# Redesigning a minibinder against a PqqD family protein

Target, a PqqD family protein from Runella: MDISPTQKFKLSSNQVSSSLDNETIILNHDAGVYYGLDEVGTLVWEQLQQNPATVEELTKVIVEEFDIDESTCENDIKALLKELMDEKLVEPVY

Starting binder, 82 residues: RKRRRARMYRIVLVREGGEIRAEARPADDDLDDEEERRLELFGRFFTAFFRENPGVLLEPSSEEQIARLSEFYREFRARLRQ

Co-folded model of the target and the binder:
Amino acid sequence: MDISPTQKFKLSSNQVSSSLDNETIILNHDAGVYYGLDEVGTLVWEQLQQNPATVEELTKVIVEEFDIDESTCENDIKALLKELMDEKLVEPVY
Amino acid sequence: RKRRRARMYRIVLVREGGEIRAEARPADDDLDDEEERRLELFGRFFTAFFRENPGVLLEPSSEEQIARLSEFYREFRARLRQ
Repeated sequence: MDISPTQKFKLSSNQVSSSLDNETIILNHDAGVYYGLDEVGTLVWEQLQQNPATVEELTKVIVEEFDIDESTCENDIKALLKELMDEKLVEPVY
Repeated sequence: RKRRRARMYRIVLVREGGEIRAEARPADDDLDDEEERRLELFGRFFTAFFRENPGVLLEPSSEEQIARLSEFYREFRARLRQ
């Protein structure tokens, strides 16, 4: 699925999470499955905890905090969001 | 120099010879050495957690499970620093 520049994403209510240093552990309530996010993925997750956001908005936050190429970061964030949606941890906002 | 990635991994339970073990599995296998060590550490952490809290796998998923895991993680990391 192509991600539109205006598509916002939000956290599913189907999870609980906890911050462990600079990483995140997520429990999917319905599936009973645990997941982890690395340092960059944690910042993405924390931004979504504050409010729904687009890929562009998330990319800007990440490149300000980490020394990472913007186009590479954008692609990594798209891939992460697709994985999170596949696991029902993140949803598009319509 | 290490490439910064936005990466998720799933915790998978594996049974070997009657013992439960946990592995942290990424979506793809393009990992550098630091990423591999991090995933191995999480596998060890979750293995220890589920072995010391065997009933947690039989309980309904809840925020209490995350709280217990968070407390256990803090102690686990403190032990590794020694």

## The site and the starting interface

Everything said here about binding, contacts included, comes from a structure prediction model, not from a laboratory test.

The target's site combines a greasy surface with many acidic residues. In the starting model, the binder's first strand ran beside the target strand holding Tyr34 and Gly36, joined by backbone hydrogen bonds from binder residues Arg7, Tyr9 and Ile11. The binder's Phe46, Phe50, Ile66 and Leu69, all on its helices, covered target residues such as Val16, Ile25, Leu27 and Tyr34. Around this core, binder arginines paired with target acids: Arg3 with Asp76, Arg4 with Glu39, Arg10 with Glu87, Arg38 with Glu23 and Arg81 with Asp21.

## Ala6 to Thr, Ala27 to Tyr, Arg38 to Asn

The first mutant combined alanine 6 to threonine, alanine 27 to tyrosine and arginine 38 to asparagine. It was inferior to the parent by the score, so the starting design remained the parent. In the binder's N-terminal loop, Thr6 kept Val40 and Leu80 and added a hydrogen bond to the backbone of Asp76. Tyr27 gained hydrogen bonds to Asp86 and Glu87. On helix 1, however, Asn38 gave up the salt bridge with Glu23, and losing that charge pair may have outweighed the gains.

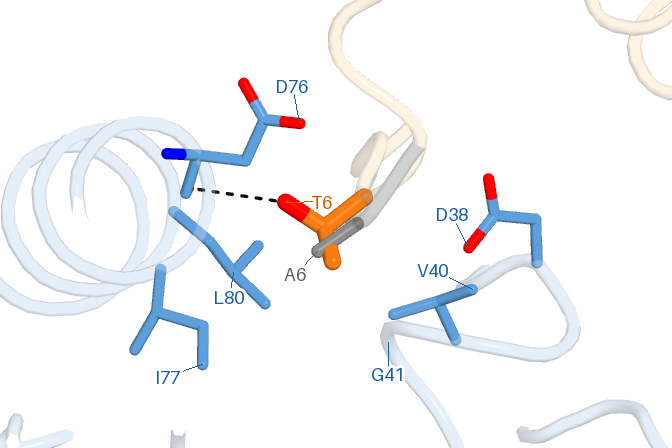
Alanine 6 to threonine, with the old side chain gray, the new one orange and target residues including Val40, Asp76 and Leu80 blue. Here and below, any dashes link polar atoms that lie close in one sampled model; only those that persist from model to model count as bonds in the text.

## Arg4 to Tyr, Ser70 to Gly

Next came arginine 4 to tyrosine with serine 70 to glycine. This mutant was level with the parent by the score, and the parent was kept. Tyr4, in the N-terminal loop, lost Arg4's salt bridge with Glu39 but still covered Val40 and Phe66 and reached Asp67. On helix 2, Gly70 lost the hydrogen bond to Ser18. Retained aromatic and greasy contact perhaps offset the missing charge pair.

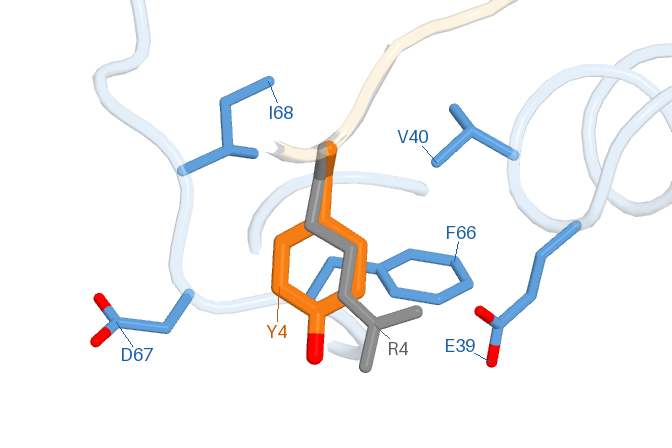
Arginine 4 to tyrosine, beside target residues Glu39, Val40, Phe66 and Asp67.

## Arg4 to Tyr, Ala6 to Asn, Leu69 to Tyr

Arginine 4 to tyrosine returned, now with alanine 6 to asparagine and leucine 69 to tyrosine. The mutant was far inferior by the score, and the parent stood. The model could not place this binder reliably, so no contacts can be read. Because tyrosine 4 had just been tolerated in other company, suspicion falls on one or both of the other substitutions: a polar side chain where Ala6 met Val40 and Leu80, or a bulkier one where Leu69 met Ile25 and Tyr34.

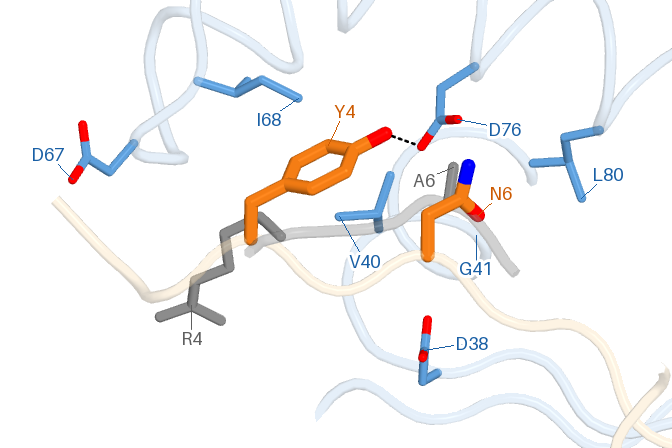
Arginine 4 to tyrosine and alanine 6 to asparagine, near target residues Val40, Asp67, Asp76 and Leu80.

## Arg3 to Tyr, Ser62 to Gly

Here arginine 3 became tyrosine and serine 62 became glycine. The pair was predicted to improve binding, and both substitutions were carried into a new parent. Arg3 had only a salt bridge with Asp76. Tyr3 kept a hydrogen bond to that residue and also covered Val40, Ile62, Phe66 and Ile68, a greasy pocket that plausibly suits an aromatic ring. Arg1 now formed salt bridges with Glu39 and Glu65. Gly62, at the start of helix 2, had the same marginal contacts as Ser62.

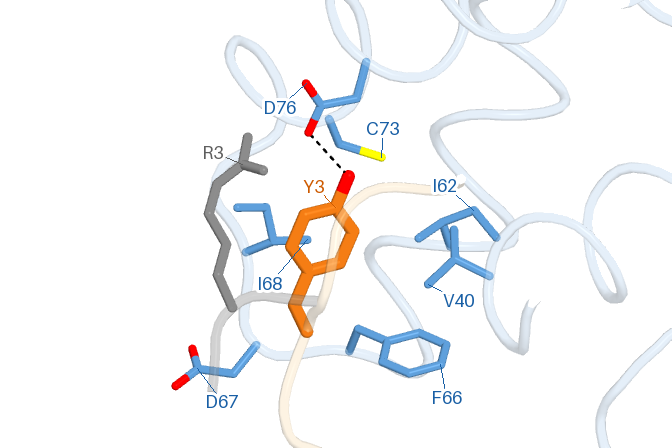
Arginine 3 to tyrosine, with the old binder laid onto the new pose, near target residues Val40, Ile62, Phe66, Ile68 and Asp76.

## Ala6 to Pro, Arg10 to Lys, Ser70 to Val

Three substitutions followed: alanine 6 to proline, arginine 10 to lysine and serine 70 to valine. Together they were superior to the parent by the score, and all three were kept. Pro6 held Val40 and Leu80 and added contact with Asp76. Lys10, on strand 1, preserved the salt bridge with Glu87 and the contacts with Val33 and Tyr35. Val70 exchanged a hydrogen bond to Ser18 for greasy contact with Leu20. The added nonpolar contact may have helped, though the three effects cannot be separated.

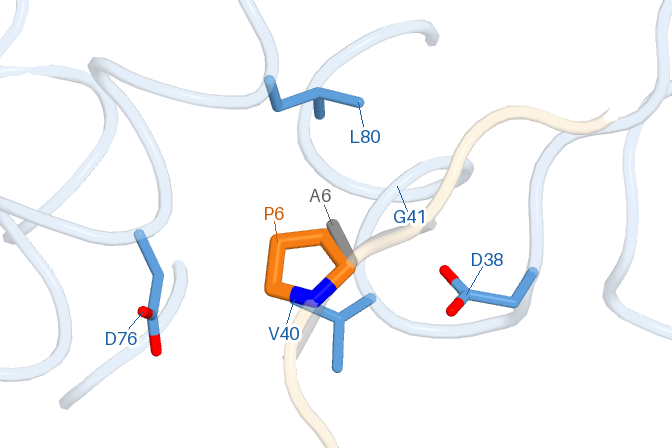
Alanine 6 to proline, near target residues Val40, Asp76 and Leu80.

## Glu35 to Gln, Ile66 to Leu

Glutamate 35 to glutamine was paired with isoleucine 66 to leucine. The mutant was predicted to improve binding, and it became the parent. Glu35, on helix 1, had lain close to the target's Asp38, negative beside negative; neutral Gln35 made no steady contact. On helix 2, Leu66 kept Val16 and Ser17 and exchanged Leu27 for Ser18. Relief of the charge repulsion is a reasonable explanation, but the leucine may have contributed as well.

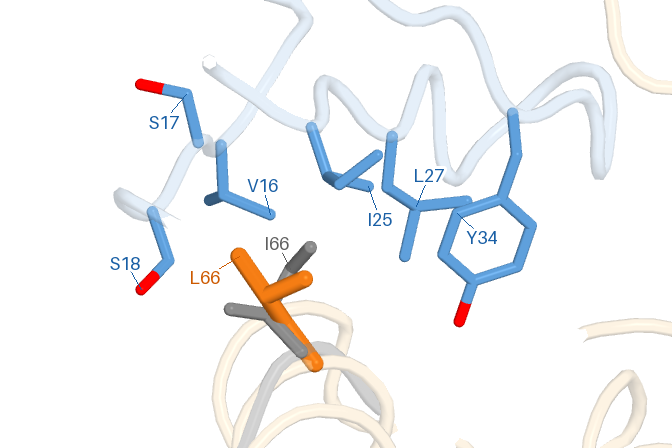
Isoleucine 66 to leucine, near target residues Val16, Ser17, Ser18 and Leu27.

## Met8 to Leu, Gln65 to Glu

This mutant carried methionine 8 to leucine and glutamine 65 to glutamate. By the score it was far inferior, and the parent was retained. Leu8, on strand 1, kept every contact of Met8 and added Leu89. On helix 2, Glu65 lost the hydrogen bond to Tyr34 and the contact with Leu27, while Arg7 lost a backbone hydrogen bond with Asp38. These losses point the right way, but they do not fully explain so large a drop.

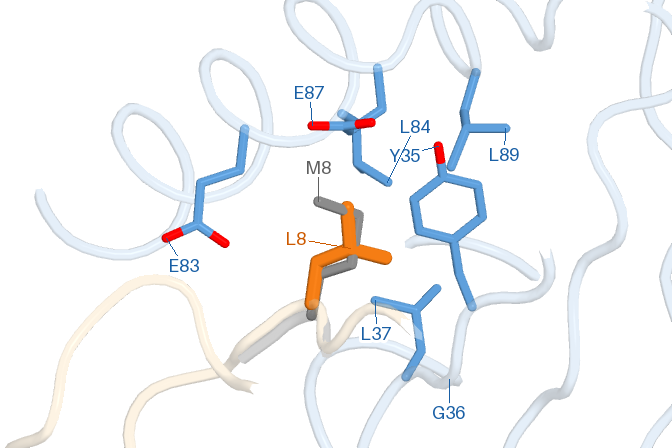
Methionine 8 to leucine, near target residues Tyr35, Leu37, Glu83, Leu84 and Leu89.

## Lys2 to His, Gln65 to Glu, Leu69 to Val

The substitutions were lysine 2 to histidine, glutamine 65 to glutamate and leucine 69 to valine. Binding was predicted to be impaired, leaving the parent in place. The contacts do not show why: His2 grazed Phe66 as Lys2 had, Glu65 this time kept Leu27 and the hydrogen bond to Tyr34, and Val69 still met Tyr34. Valine's smaller side chain may fill that space less well.

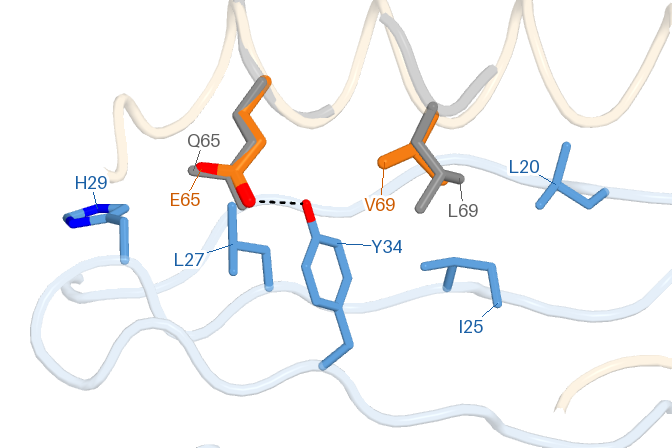
Glutamine 65 to glutamate and leucine 69 to valine, near target residues Ile25, Leu27 and Tyr34.

## Arg7 to Leu, Ala24 to Val

Arginine 7 to leucine was tried with alanine 24 to valine. The score did not separate this mutant from the parent, which was kept. Residue 7 held Asp38 through backbone hydrogen bonds, and these survived; Leu7 also rested its side chain against Asp38. Residue 24, on strand 2, had no steady contact either way. The side chain at 7 probably matters less than the backbone there.

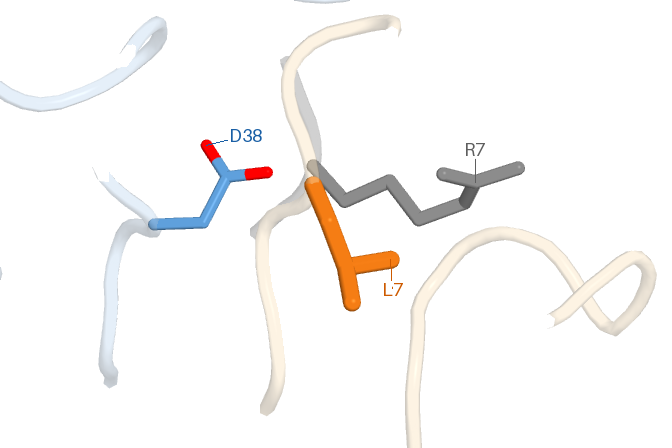
Arginine 7 to leucine, beside the target's Asp38.

## Arg38 to Leu, Gln65 to Glu

In this mutant, arginine 38 became leucine and glutamine 65 became glutamate. It was inferior by the score, and the parent did not change. Arg38 had paired with both Asp21 and Glu23. Leu38 could only lie against Glu23 and Asp38, and an uncharged side chain is a poor partner for acids. Glu65 lost its steady contacts too, so the blame may be shared.

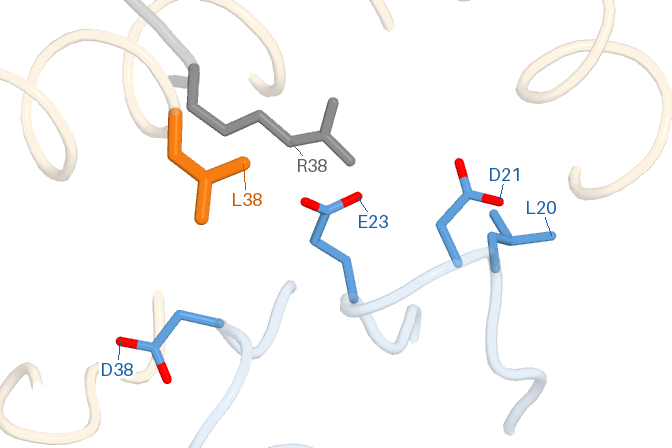
Arginine 38 to leucine, near target residues Asp21, Glu23 and Asp38.

## Tyr3 to Pro, Lys10 to Arg

Tyrosine 3 to proline was combined with lysine 10 to arginine. The outcome was a predicted impairment of binding, and the parent held. Pro3 kept Phe66 and Ile68 but lost Val40, Ile62 and the hydrogen bond to Asp76, as might be expected of a smaller side chain without a hydroxyl. Arg10 kept Val33 and Tyr35 but, in this model, not the salt bridge with Glu87.

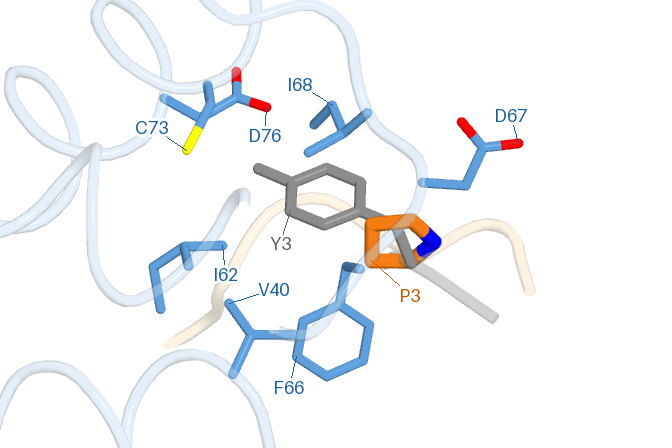
Tyrosine 3 to proline, near target residues Val40, Ile62, Phe66, Ile68 and Asp76.

## Gln65 to Asn, Leu66 to Val

Two neighbors on helix 2 changed: glutamine 65 to asparagine and leucine 66 to valine. The mutant scored as inferior, and the parent stayed. Asn65 retained only a faint touch on Tyr34, losing the hydrogen bond and Leu27. Val66 kept Val16 and gained Leu27 but lost Ser17 and Ser18. Both new side chains are shorter, which may explain the weaker prediction.

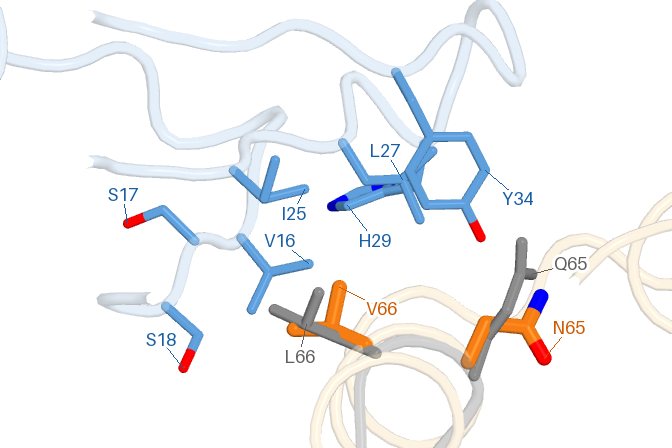
Leucine 66 to valine and glutamine 65 to asparagine, near target residues Val16, Ser18, Leu27 and Tyr34.

## Ala27 to Lys, Gln65 to Glu

Alanine 27 to lysine accompanied glutamine 65 to glutamate. Binding was predicted to be impaired, and the parent was unchanged. Lys27, in a loop, settled against Glu83, a sensible charge match. Yet Lys10 lost its salt bridge with Glu87, and Glu65 kept only a trace of contact with Tyr34. Those losses may have outweighed the new contact.

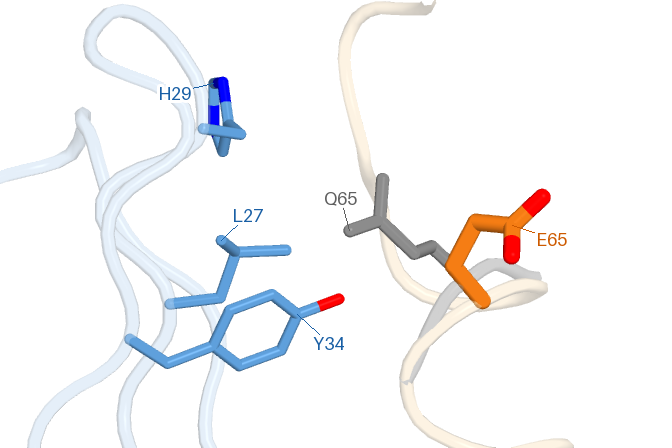
Glutamine 65 to glutamate, near target residues Leu27, His29 and Tyr34.

## Arg7 to Leu, Arg77 to Lys

Arginine 7 to leucine came back alongside arginine 77 to lysine. Again the mutant and the parent were indistinguishable by the score, and the parent was kept. Leu7 preserved the backbone hydrogen bonds with Asp38. On helix 2, Lys77 maintained the salt bridge with Asp21, as its matching positive charge would suggest.

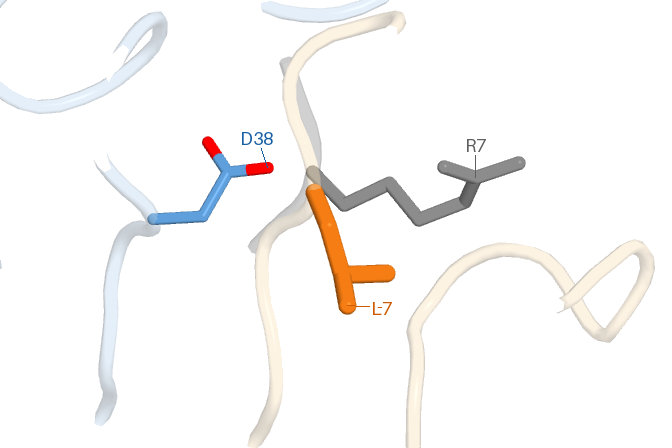
Arginine 7 to leucine, beside the target's Asp38.

## Arg7 to Leu, Tyr9 to Leu

This time arginine 7 to leucine was joined by tyrosine 9 to leucine. The mutant was inferior by the score, and the parent remained. Leu9, on strand 1, kept its backbone pairing with Gly36 but lost the hydrogen bond to Glu23 and the contact with Leu37. Leucine 7 had been neutral in two other pairings, so the loss of Tyr9 is the likelier cause; leucine cannot replace its hydroxyl.

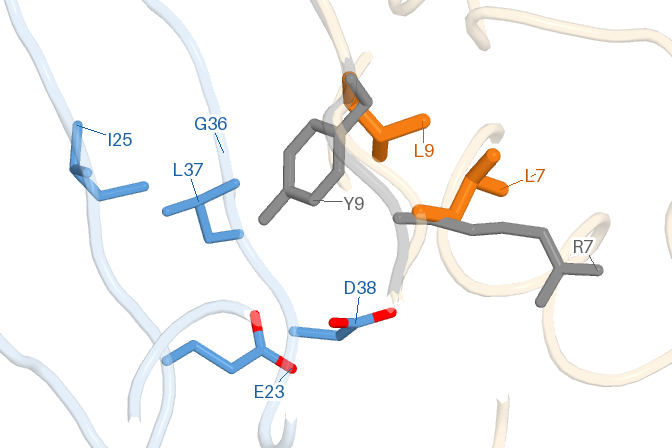
Tyrosine 9 to leucine and arginine 7 to leucine, near target residues Glu23, Gly36, Leu37 and Asp38.

## Phe49 to Ile, Leu57 to Phe

The substitutions here were phenylalanine 49 to isoleucine and leucine 57 to phenylalanine. This mutant was far inferior by the score, so the parent was kept. Phe57, in a loop, gained contact with Tyr34, but Phe50 lost its own contact there. Tyr73's hydrogen bond to Asp21 and a backbone hydrogen bond between Arg7 and Asp38 also disappeared. The bulkier ring may have disturbed its surroundings, though the contacts alone do not settle the matter.

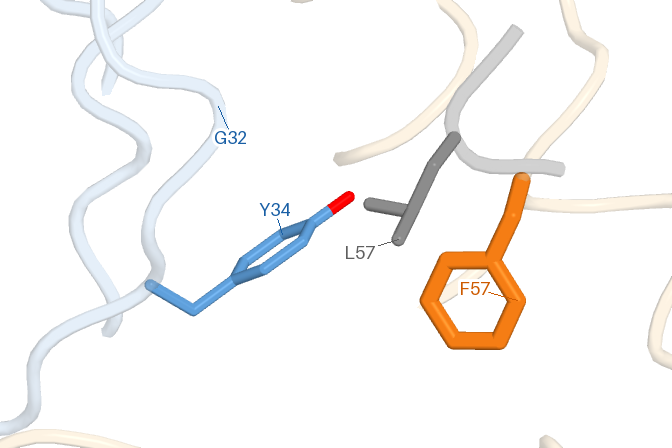
Leucine 57 to phenylalanine, near target residues Gly32 and Tyr34.

## The final design

The best design was the parent that still stood at the end. It carries tyrosine 3, proline 6, lysine 10, glutamine 35, glycine 62, leucine 66 and valine 70, and is far superior to the starting design by the score.

Final binder: RKYRRPRMYKIVLVREGGEIRAEARPADDDLDDEQERRLELFGRFFTAFFRENPGVLLEPSGEEQLARLVEFYREFRARLRQ

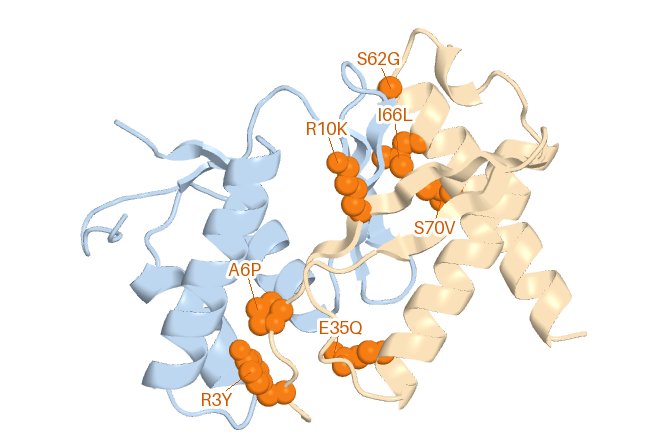
The whole final complex, target pale blue and binder pale orange, with the side chains that differ from the start as orange spheres.

## What this target wants from a binder

The predictions favor an aromatic residue with a hydroxyl at binder position 3, where tyrosine meets Val40, Ile62, Phe66, Ile68 and Asp76. At position 6 they favor compact, nonpolar proline; threonine and asparagine both appeared in inferior mutants, though never alone.

Along strand 1, backbone pairing with the target appears to matter most at position 7, where the side chain can vary. Tyrosine is favored at 9, and a positive charge at 10 suits Glu87. Position 38 also calls for a positive charge, facing Asp21 and Glu23: both neutral replacements sat in inferior mutants.

On helix 2, the predictions favor leucine at 66 and 69 against the greasy surface, and glutamine at 65. Glutamate at 65 was in an inferior mutant every time it was tried, but always with another substitution, so its own cost is unknown.

What to avoid follows from the target's acidity: negative charge near Asp38, and the loss of positive partners for its acids. New contacts are not enough by themselves, since larger side chains at 27 and 57 gained them in mutants that were still predicted to bind less well.